# Side-chain swaps in a nanobody against CyaY

The target is the iron-sulfur cluster assembly protein CyaY from Thiomonas.

Target sequence: MSDTLDDTRYLQIAEQAMAAIEAAADAADLDSKRDGSVLRLELDSGDQVIINLQQPTHQVWLASRAGAHHFVWSGSHWCDTRTGETLGAALHRVMQTLDAPSLDLPTL

Starting nanobody, numbered sequentially along the chain: QVQLQESGGGLVQPGGSLRLSCAASGFSIDDYSMSWVRQAPGEGREWVSYILAAIDASYYADSVKGRFTIARDNVKNTLYLLMDSLKSDDTAVYYCARGENKYSFTDDLSFLDVWGQGTQVTVSS

Co-folded model of the target and the binder:
Amino acid sequence: MSDTLDDTRYLQIAEQAMAAIEAAADAADLDSKRDGSVLRLELDSGDQVIINLQQPTHQVWLASRAGAHHFVWSGSHWCDTRTGETLGAALHRVMQTLDAPSLDLPTL
Amino acid sequence: QVQLQESGGGLVQPGGSLRLSCAASGFSIDDYSMSWVRQAPGEGREWVSYILAAIDASYYADSVKGRFTIARDNVKNTLYLLMDSLKSDDTAVYYCARGENKYSFTDDLSFLDVWGQGTQVTVSS
């Protein structure tokens, strides 16, 4: 089977997700900081949401006090390896759990 | 030399409690994600809990949620697992393990680079 992402395709798709999250955070007036593969959102509560690119496994990682999740590219969405939840749905649920502004993520 | 040493295991009745300790040396425990992993007789290793050091957040396997608490003491450089409401299914060797860095999601055991020797917990029914 040759349907596995190569590193270049992985980075293109993963960086699109990071850019979408960053733009949504800016539109919601959230503090965000990008440091290499790590995007950190700082919420008004002091909670943090971490999105981290894991290039060796071609995954995107999401962590907060609401949970930690691993996502793989399905061909159309980033999907939780355990539950199948999309990255956009997971972020929506996390932000609700943390009493934080919704992120507008129509493509995730 | 980097080392982890577990202690506090033992024999306990169902419904009982134990506190496991994991003394770390050769590194600072707050710079790395830290995990508890268990292995029941004849079974593979099962992730139990970890602290993601980057945001100081704790995570638990569904089988232990609400019963186990992971904690750390940076002064003593020690990781703890507080186990309440123990069940016979909790019988296992419990290992303390260190992630590769403070961003490691150590519910994936492949990201654990230092392991302790383990401490036996036996819940007799």
């Amino acid at each position: 089977m040759s349907d596995t992402l190569d590193d270049t395709r992985y980075l293109q798709i993963a960086e699109q997700a990071m850019a979408a999250i960053e733009a949504a955070a800016d539109a919601a007036d959230l503090d965000s900081k990008r440091d290499g593969s790590v995007l950190r959102l700082e919420l008004d509560s002091g909670d943090q949401v971490i999105i981290n690119l894991q290039q060796p496994t071609h995954q995107v990682w999401l962590a907060s006090r609401a949970g930690a999740h691993h996502f793989v590219w399905s061909g159309s969405h980033w999907c939780d390896t355990r539950t199948g939840e999309t990255l956009g749905a997971a972020l929506h649920r996390v932000m609700q759990t943390l009493d934080a502004p919704s992120l507008d993520l129509p493509t995730l | 030399q980097v080392q982890l040493q577990e202690s506090g295991g033992g024999l306990v009745q169902p419904g009982g409690s134990l506190r496991l300790s994991c003394a770390a040396s050769g590194f600072s425990i707050d710079d790395y994600s830290m995990s508890w992993v268990r292995q029941a007789p004849g079974e593979g290793r099962e992730w139990v809990s970890y602290i993601l050091a980057a945001i100081d957040a704790s995570y638990y396997a569904d089988s232990v949620k609400g019963r186990f608490t992971i904690a750390r003491d940076n002064v003593k450089n020690t990781l703890y697992l507080l186990m309440d409401s123990l069940k016979s299914d909790d019988t296992a060797v419990y290992y303390c393990a260190r992630g590769e860095n403070k961003y490691s999601f150590t519910d994936d055991l492949s990201f654990l680079d230092v392991w302790g020797q383990g401490t036996q917990v036996t819940v007799s029914s």

All structures and binding effects here are model predictions, and experiments might show otherwise.

## 1. Tyr59 to Arg

The binder's Tyr59, in CDR2, hydrogen-bonds to the backbone of target Ser64 and rests against Gly67 and Ala68. Consider swapping it for Arg: this is predicted to hurt binding severely. No reliable pose emerges, perhaps because a flexible, charged chain cannot replace a flat ring lying against backbone. The starting design remains the template.

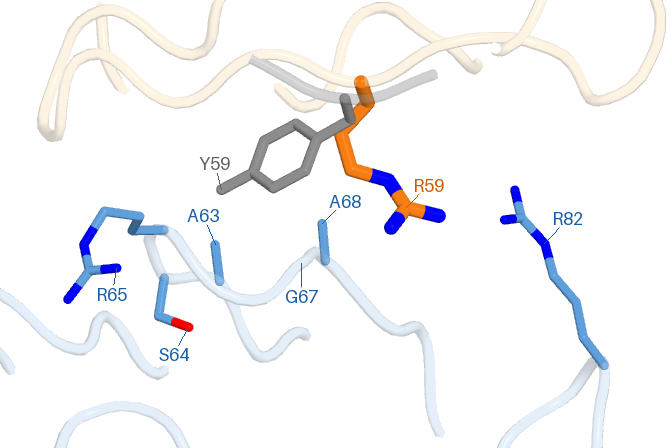
Tyr59 to Arg, with the old side chain gray, the new one orange, and target residues, including Ser64, Gly67 and Ala68, blue. The close-ups each come from a single predicted structure, whose polar contacts are dashed; the discussion ignores those that don't recur across predictions.

## 2. Tyr103 to Trp

In the binder's CDR3, Tyr103 touches target Val38 and hydrogen-bonds to Arg40. Should it become Trp, predicted recognition deteriorates sharply. The binder's placement is uncertain; the larger ring may not fit the loop as it stands.

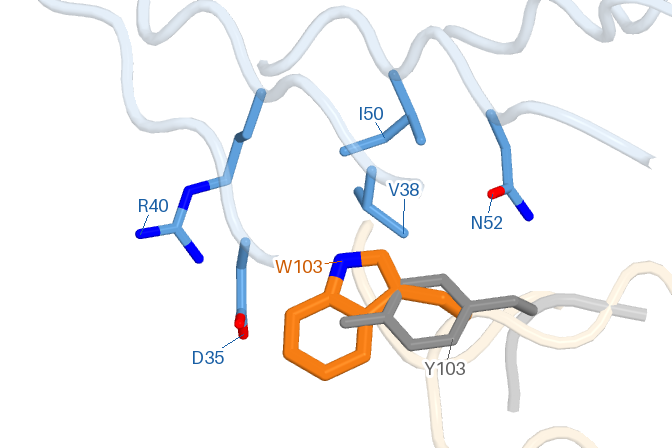
Tyr103 to Trp, beside target Val38, Arg40 and Ile50.

## 3. Asp107 to Thr

Asp107 of CDR3 hydrogen-bonds to target His70. For the Thr variant, we expect much weaker binding than the template's. Its contacts are unresolved, but short, neutral Thr is probably a poorer partner for histidine than a carboxylate.

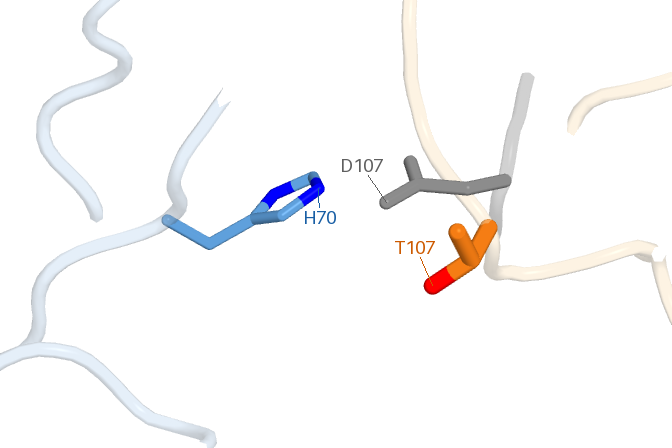
Asp107 to Thr, overlaid on the template's pose, with target His70.

## 4. Ala57 to Gly and Asp107 to Leu

Ala57 of CDR2 grazes target Ser64, while binder Asp107 bonds to His70. The predicted outcome of swapping in Gly and Leu is a greatly destabilized complex. No dependable geometry results. Leu has no hydrogen-bonding side chain and Gly may loosen CDR2, but their effects cannot be separated.

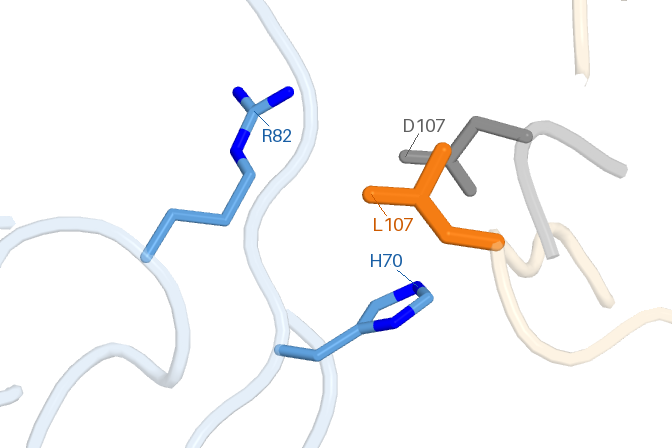
Asp107 to Leu, near target His70 and Arg82.

## 5. Tyr59 to Ala and Phe105 to Val

Binder Tyr59 lies along target Ser64, Gly67 and Ala68, and Phe105 of CDR3 covers target Trp61, Leu62, Ala63, Ala68 and His70. Shortening them to Ala and Val is predicted to hurt binding badly. The pose becomes doubtful, plausibly because removing both rings sacrifices too much packing.

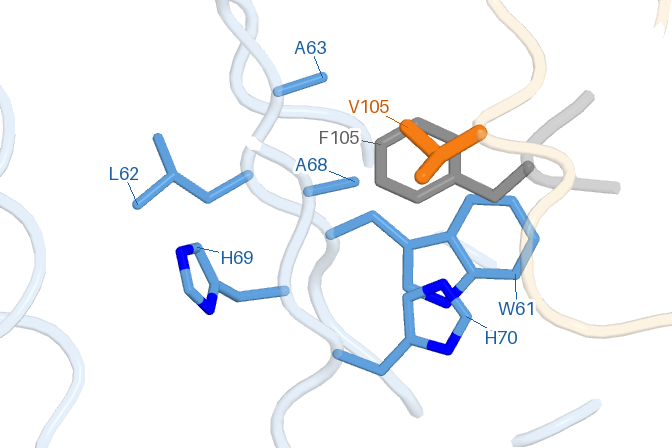
Phe105 to Val, among target Trp61, Ala63, Ala68 and His70.

## 6. Asp56 to Gly

Asp56 of CDR2 has no lasting contact with the target. Should Gly replace it, modelled recognition continues essentially unaltered. Gly makes no stable contact either, suggesting that this side chain contributes little. The swap is not kept.

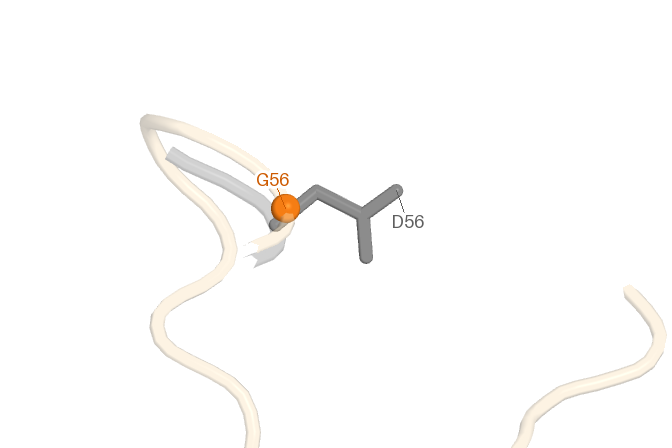
Asp56 to Gly, with no target residue close enough to draw.

## 7. Thr106 to Gly and Asp107 to Pro

In CDR3, Thr106 has no persistent target partner, whereas Asp107 engages target His70. For the variant with Gly and Pro, we expect binding far weaker than the template's. It cannot be placed reliably. The swaps remove the carboxylate and may also reshape the loop.

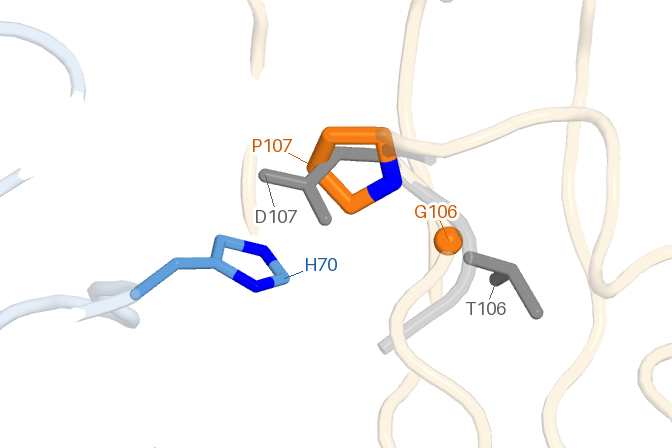
Thr106 to Gly and Asp107 to Pro, overlaid on the template's pose, with target His70.

## 8. Phe111 to Arg

Phe111 of CDR3 sits against target Gln54 and Trp61. The computed outcome of swapping it for Arg is a much less stable complex. New contacts are uncertain, but the surface around Trp61 likely prefers a nonpolar neighbor to a charged one.

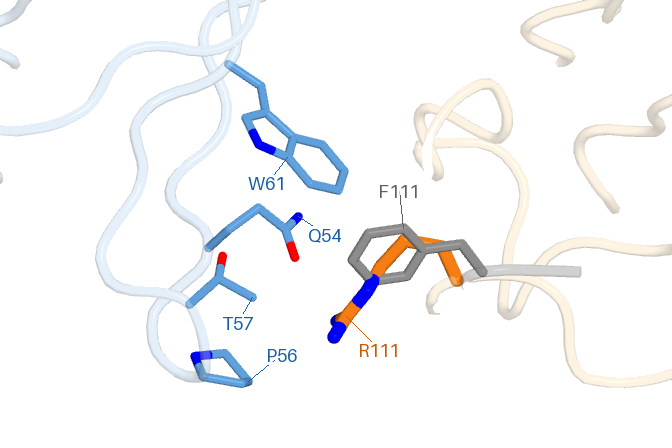
Phe111 to Arg, near target Gln54, Thr57 and Trp61.

## 9. Tyr59 to Ile

Consider Ile in place of binder Tyr59, which meets target Ser64, Gly67 and Ala68. This is predicted to hurt binding, though less than Arg does. The pose is again unsettled. Ile may preserve some nonpolar packing, but it lacks the hydroxyl to reach the Ser64 backbone.

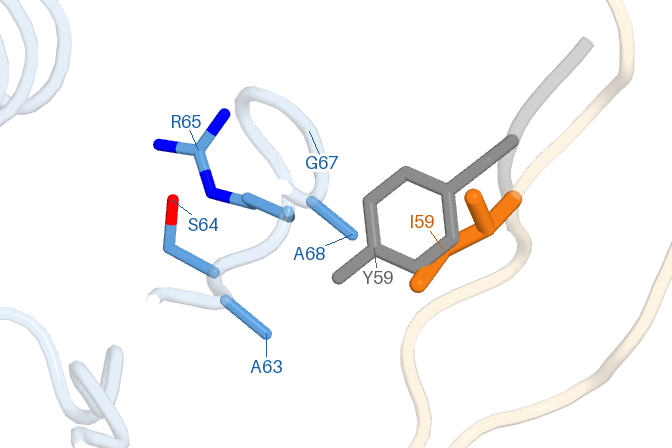
Tyr59 to Ile, beside target Ser64, Gly67 and Ala68.

## 10. Tyr59 to Leu and Tyr103 to Gln

These binder tyrosines hydrogen-bond to target Ser64 and Arg40, respectively. Should they become Leu and Gln, predicted recognition deteriorates greatly. No convincing arrangement appears. Loss of aromatic packing at either site, or both, could be responsible.

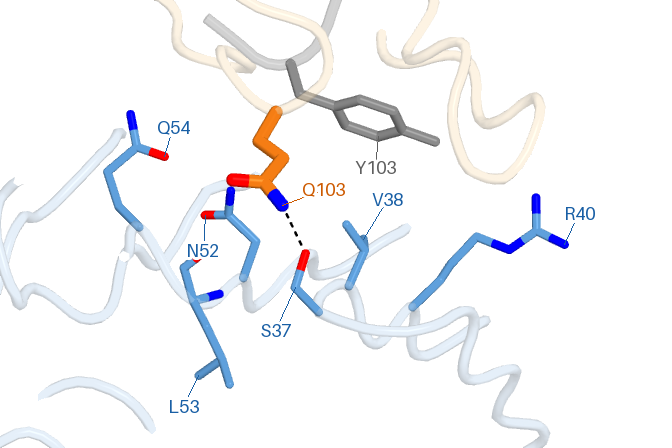
Tyr103 to Gln, near target Val38, Arg40 and Asn52.

## 11. Tyr103 to Trp and Phe105 to Leu

Binder Tyr103 contacts target Val38 and Arg40, while binder Phe105 covers the patch around Trp61, Ala68 and His70. For the variant with Trp and Leu, we expect stronger binding than the template's, and it becomes the new template.

Trp103 lies against target Val38 and Ile50, without the Arg40 bond. Leu105 retains Trp61, Ala68 and His70 but releases Leu62 and Ala63, and binder Asp107 gains a salt bridge to target Arg82. Since Trp103 alone fares poorly, the smaller Leu may let the loop settle in a way that accommodates it. Leu105 is not tested alone.

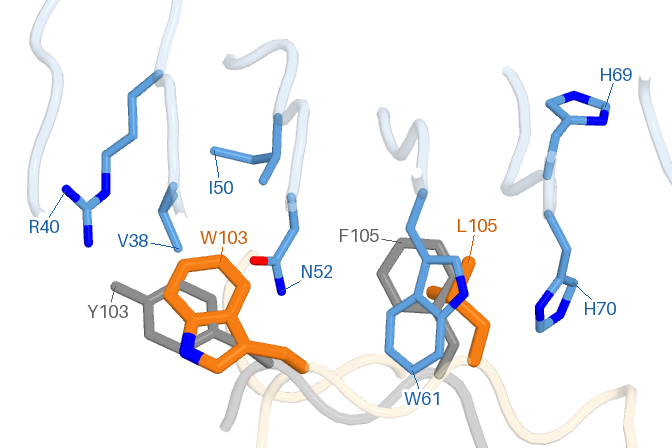
Tyr103 to Trp and Phe105 to Leu, with target Val38, Ile50, Trp61 and His70.

## 12. Asp107 to Glu

Binder Asp107 now pairs with target His70 and Arg82. The predicted outcome of lengthening it to Glu is a strongly destabilized complex. No trustworthy pose remains even though the charge is conserved, which suggests that side-chain length matters here.

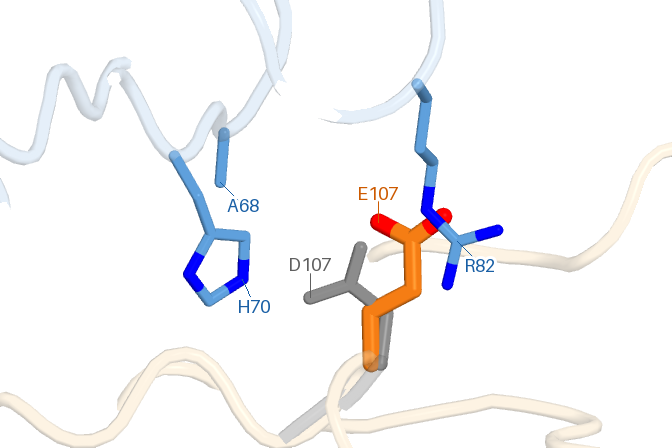
Asp107 to Glu, overlaid on the template's pose, with target Ala68, His70 and Arg82.

## 13. Tyr59 to Asn and Phe111 to Met

Binder Tyr59 still bonds to target Ser64, and binder Phe111 now touches Thr57 and Trp61. Introducing Asn and Met is predicted to hurt binding severely. The contacts cannot be assigned. Earlier swaps cast suspicion on the loss of Tyr59, although Met may contribute.

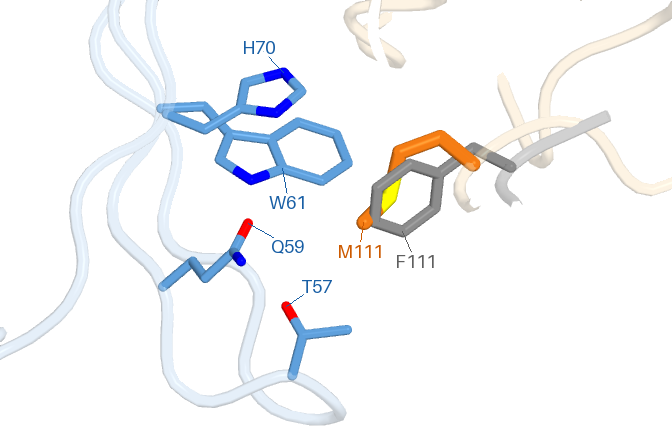
Phe111 to Met, near target Thr57, Trp61 and His70.

## 14. Leu52 to Met

Leu52 of CDR2 only brushes target Ala63. Should Met replace it, predicted recognition improves, and the swap joins the template. Met52 nestles against target Ile50 and Ala63, probably because its longer, unbranched chain reaches nonpolar strand surface that Leu leaves uncovered.

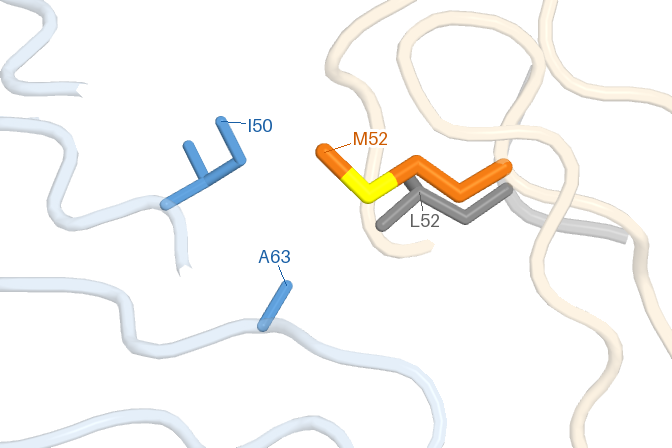
Leu52 to Met, with target Ile50 and Ala63.

## 15. Met52 to Ile and Leu105 to Pro

Binder Met52 meets target Ile50 and Ala63, and binder Leu105 meets Trp61, Ala68 and His70. For the variant with Ile and Pro, we expect far weaker binding than the template's. Its position on the target is unclear. Ile may lack the reach, Pro may distort CDR3, or both.

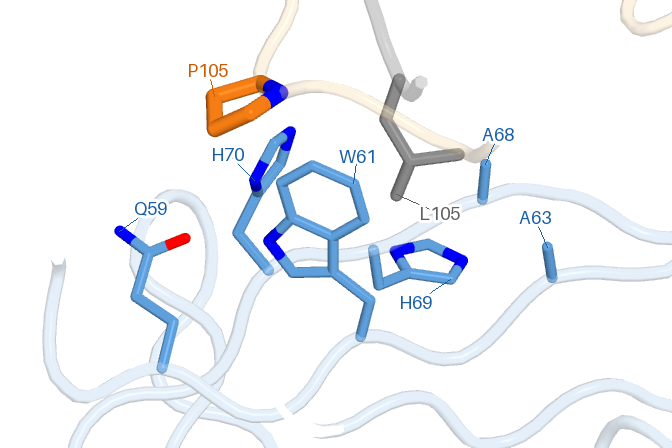
Leu105 to Pro, overlaid on the template's pose, with target Trp61, Ala68 and His70.

## 16. Tyr50 to Phe

The binder's Tyr50, in CDR2, makes only glancing contact with target Ala68. The computed outcome of swapping it for Phe is a more stable complex, which becomes the template. Phe50 now sits against Ala68; removing the hydroxyl presumably suits the ring to this small nonpolar partner.

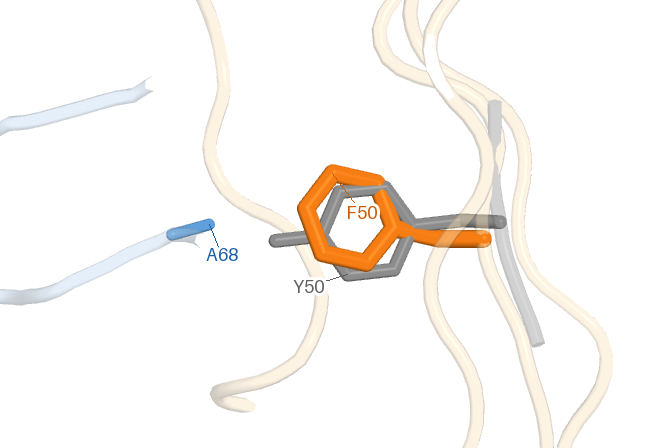
Tyr50 to Phe, beside target Ala68.

## 17. Trp103 to Tyr and Phe111 to Leu

Binder Trp103 touches target Val38 and Ile50, while binder Phe111 now meets Thr57, Trp61 and His70. Restoring Tyr and introducing Leu is predicted to help binding, and both swaps are kept.

Tyr103 holds Val38 and Ile50, Leu111 keeps only Trp61, and binder Asp107 loses its salt bridge to target Arg82. These contacts do not explain the gain, and neither swap can be credited alone.

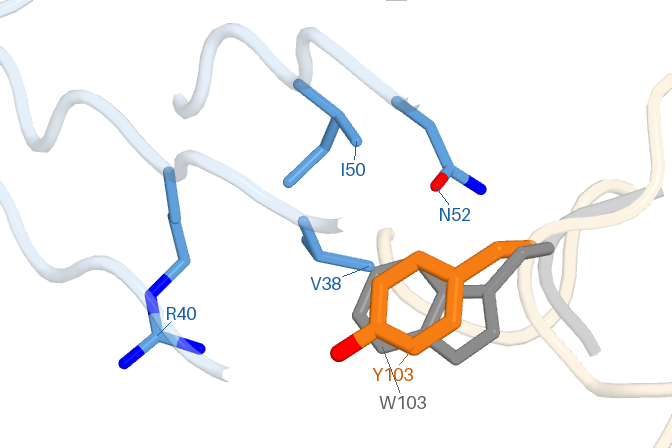
Trp103 to Tyr, with target Val38, Arg40, Ile50 and Asn52.

## The final design and what the target favors

Variant 17 is the best overall, with a confidently modelled interface and far better predicted binding than the starting design. Its net swaps are Tyr50 to Phe, Leu52 to Met, Phe105 to Leu and Phe111 to Leu.

Final sequence: QVQLQESGGGLVQPGGSLRLSCAASGFSIDDYSMSWVRQAPGEGREWVSFIMAAIDASYYADSVKGRFTIARDNVKNTLYLLMDSLKSDDTAVYYCARGENKYSLTDDLSLLDVWGQGTQVTVSS

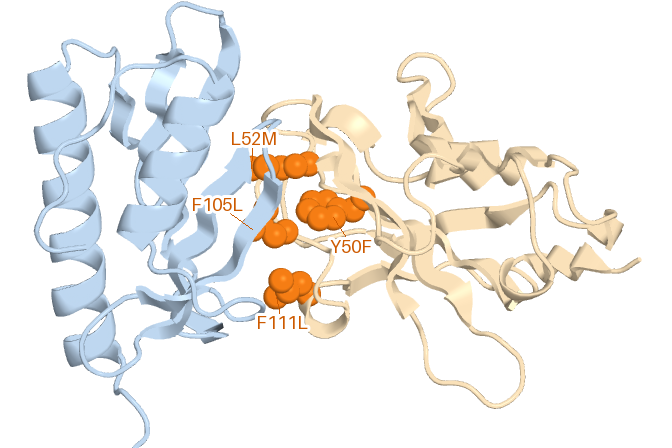
The final complex, with the target pale blue, the binder pale orange and side chains that differ from the start as orange spheres.

The predictions favor a binder that covers CyaY's strands with fitted nonpolar side chains and keeps precise polar anchors. Tyr59 bonds to the backbone of target Ser64, and Asp107 to target His70. Every variant replacing either anchor is predicted to bind more weakly, whereas the salt bridge to target Arg82 appears dispensable.

In CDR2, the favored packing comes from Phe50 against target Ala68, the long Met52 against Ile50 and Ala63, and the unvaried Ile55 against Gln48, Ile50 and Ser64. In CDR3, it comes from an aromatic residue at 103 over target Val38 and Ile50, and from leucines at 105 and 111 beside target Trp61.

The predictions argue against Arg at binder position 59 or 111 and against even the conservative Glu at 107. Pro at 105 or 107 also looks unfavorable, though it appears only in paired swaps. Neighboring side chains are best chosen together, since Trp103 is favored alongside Leu105 but disfavored alongside Phe105.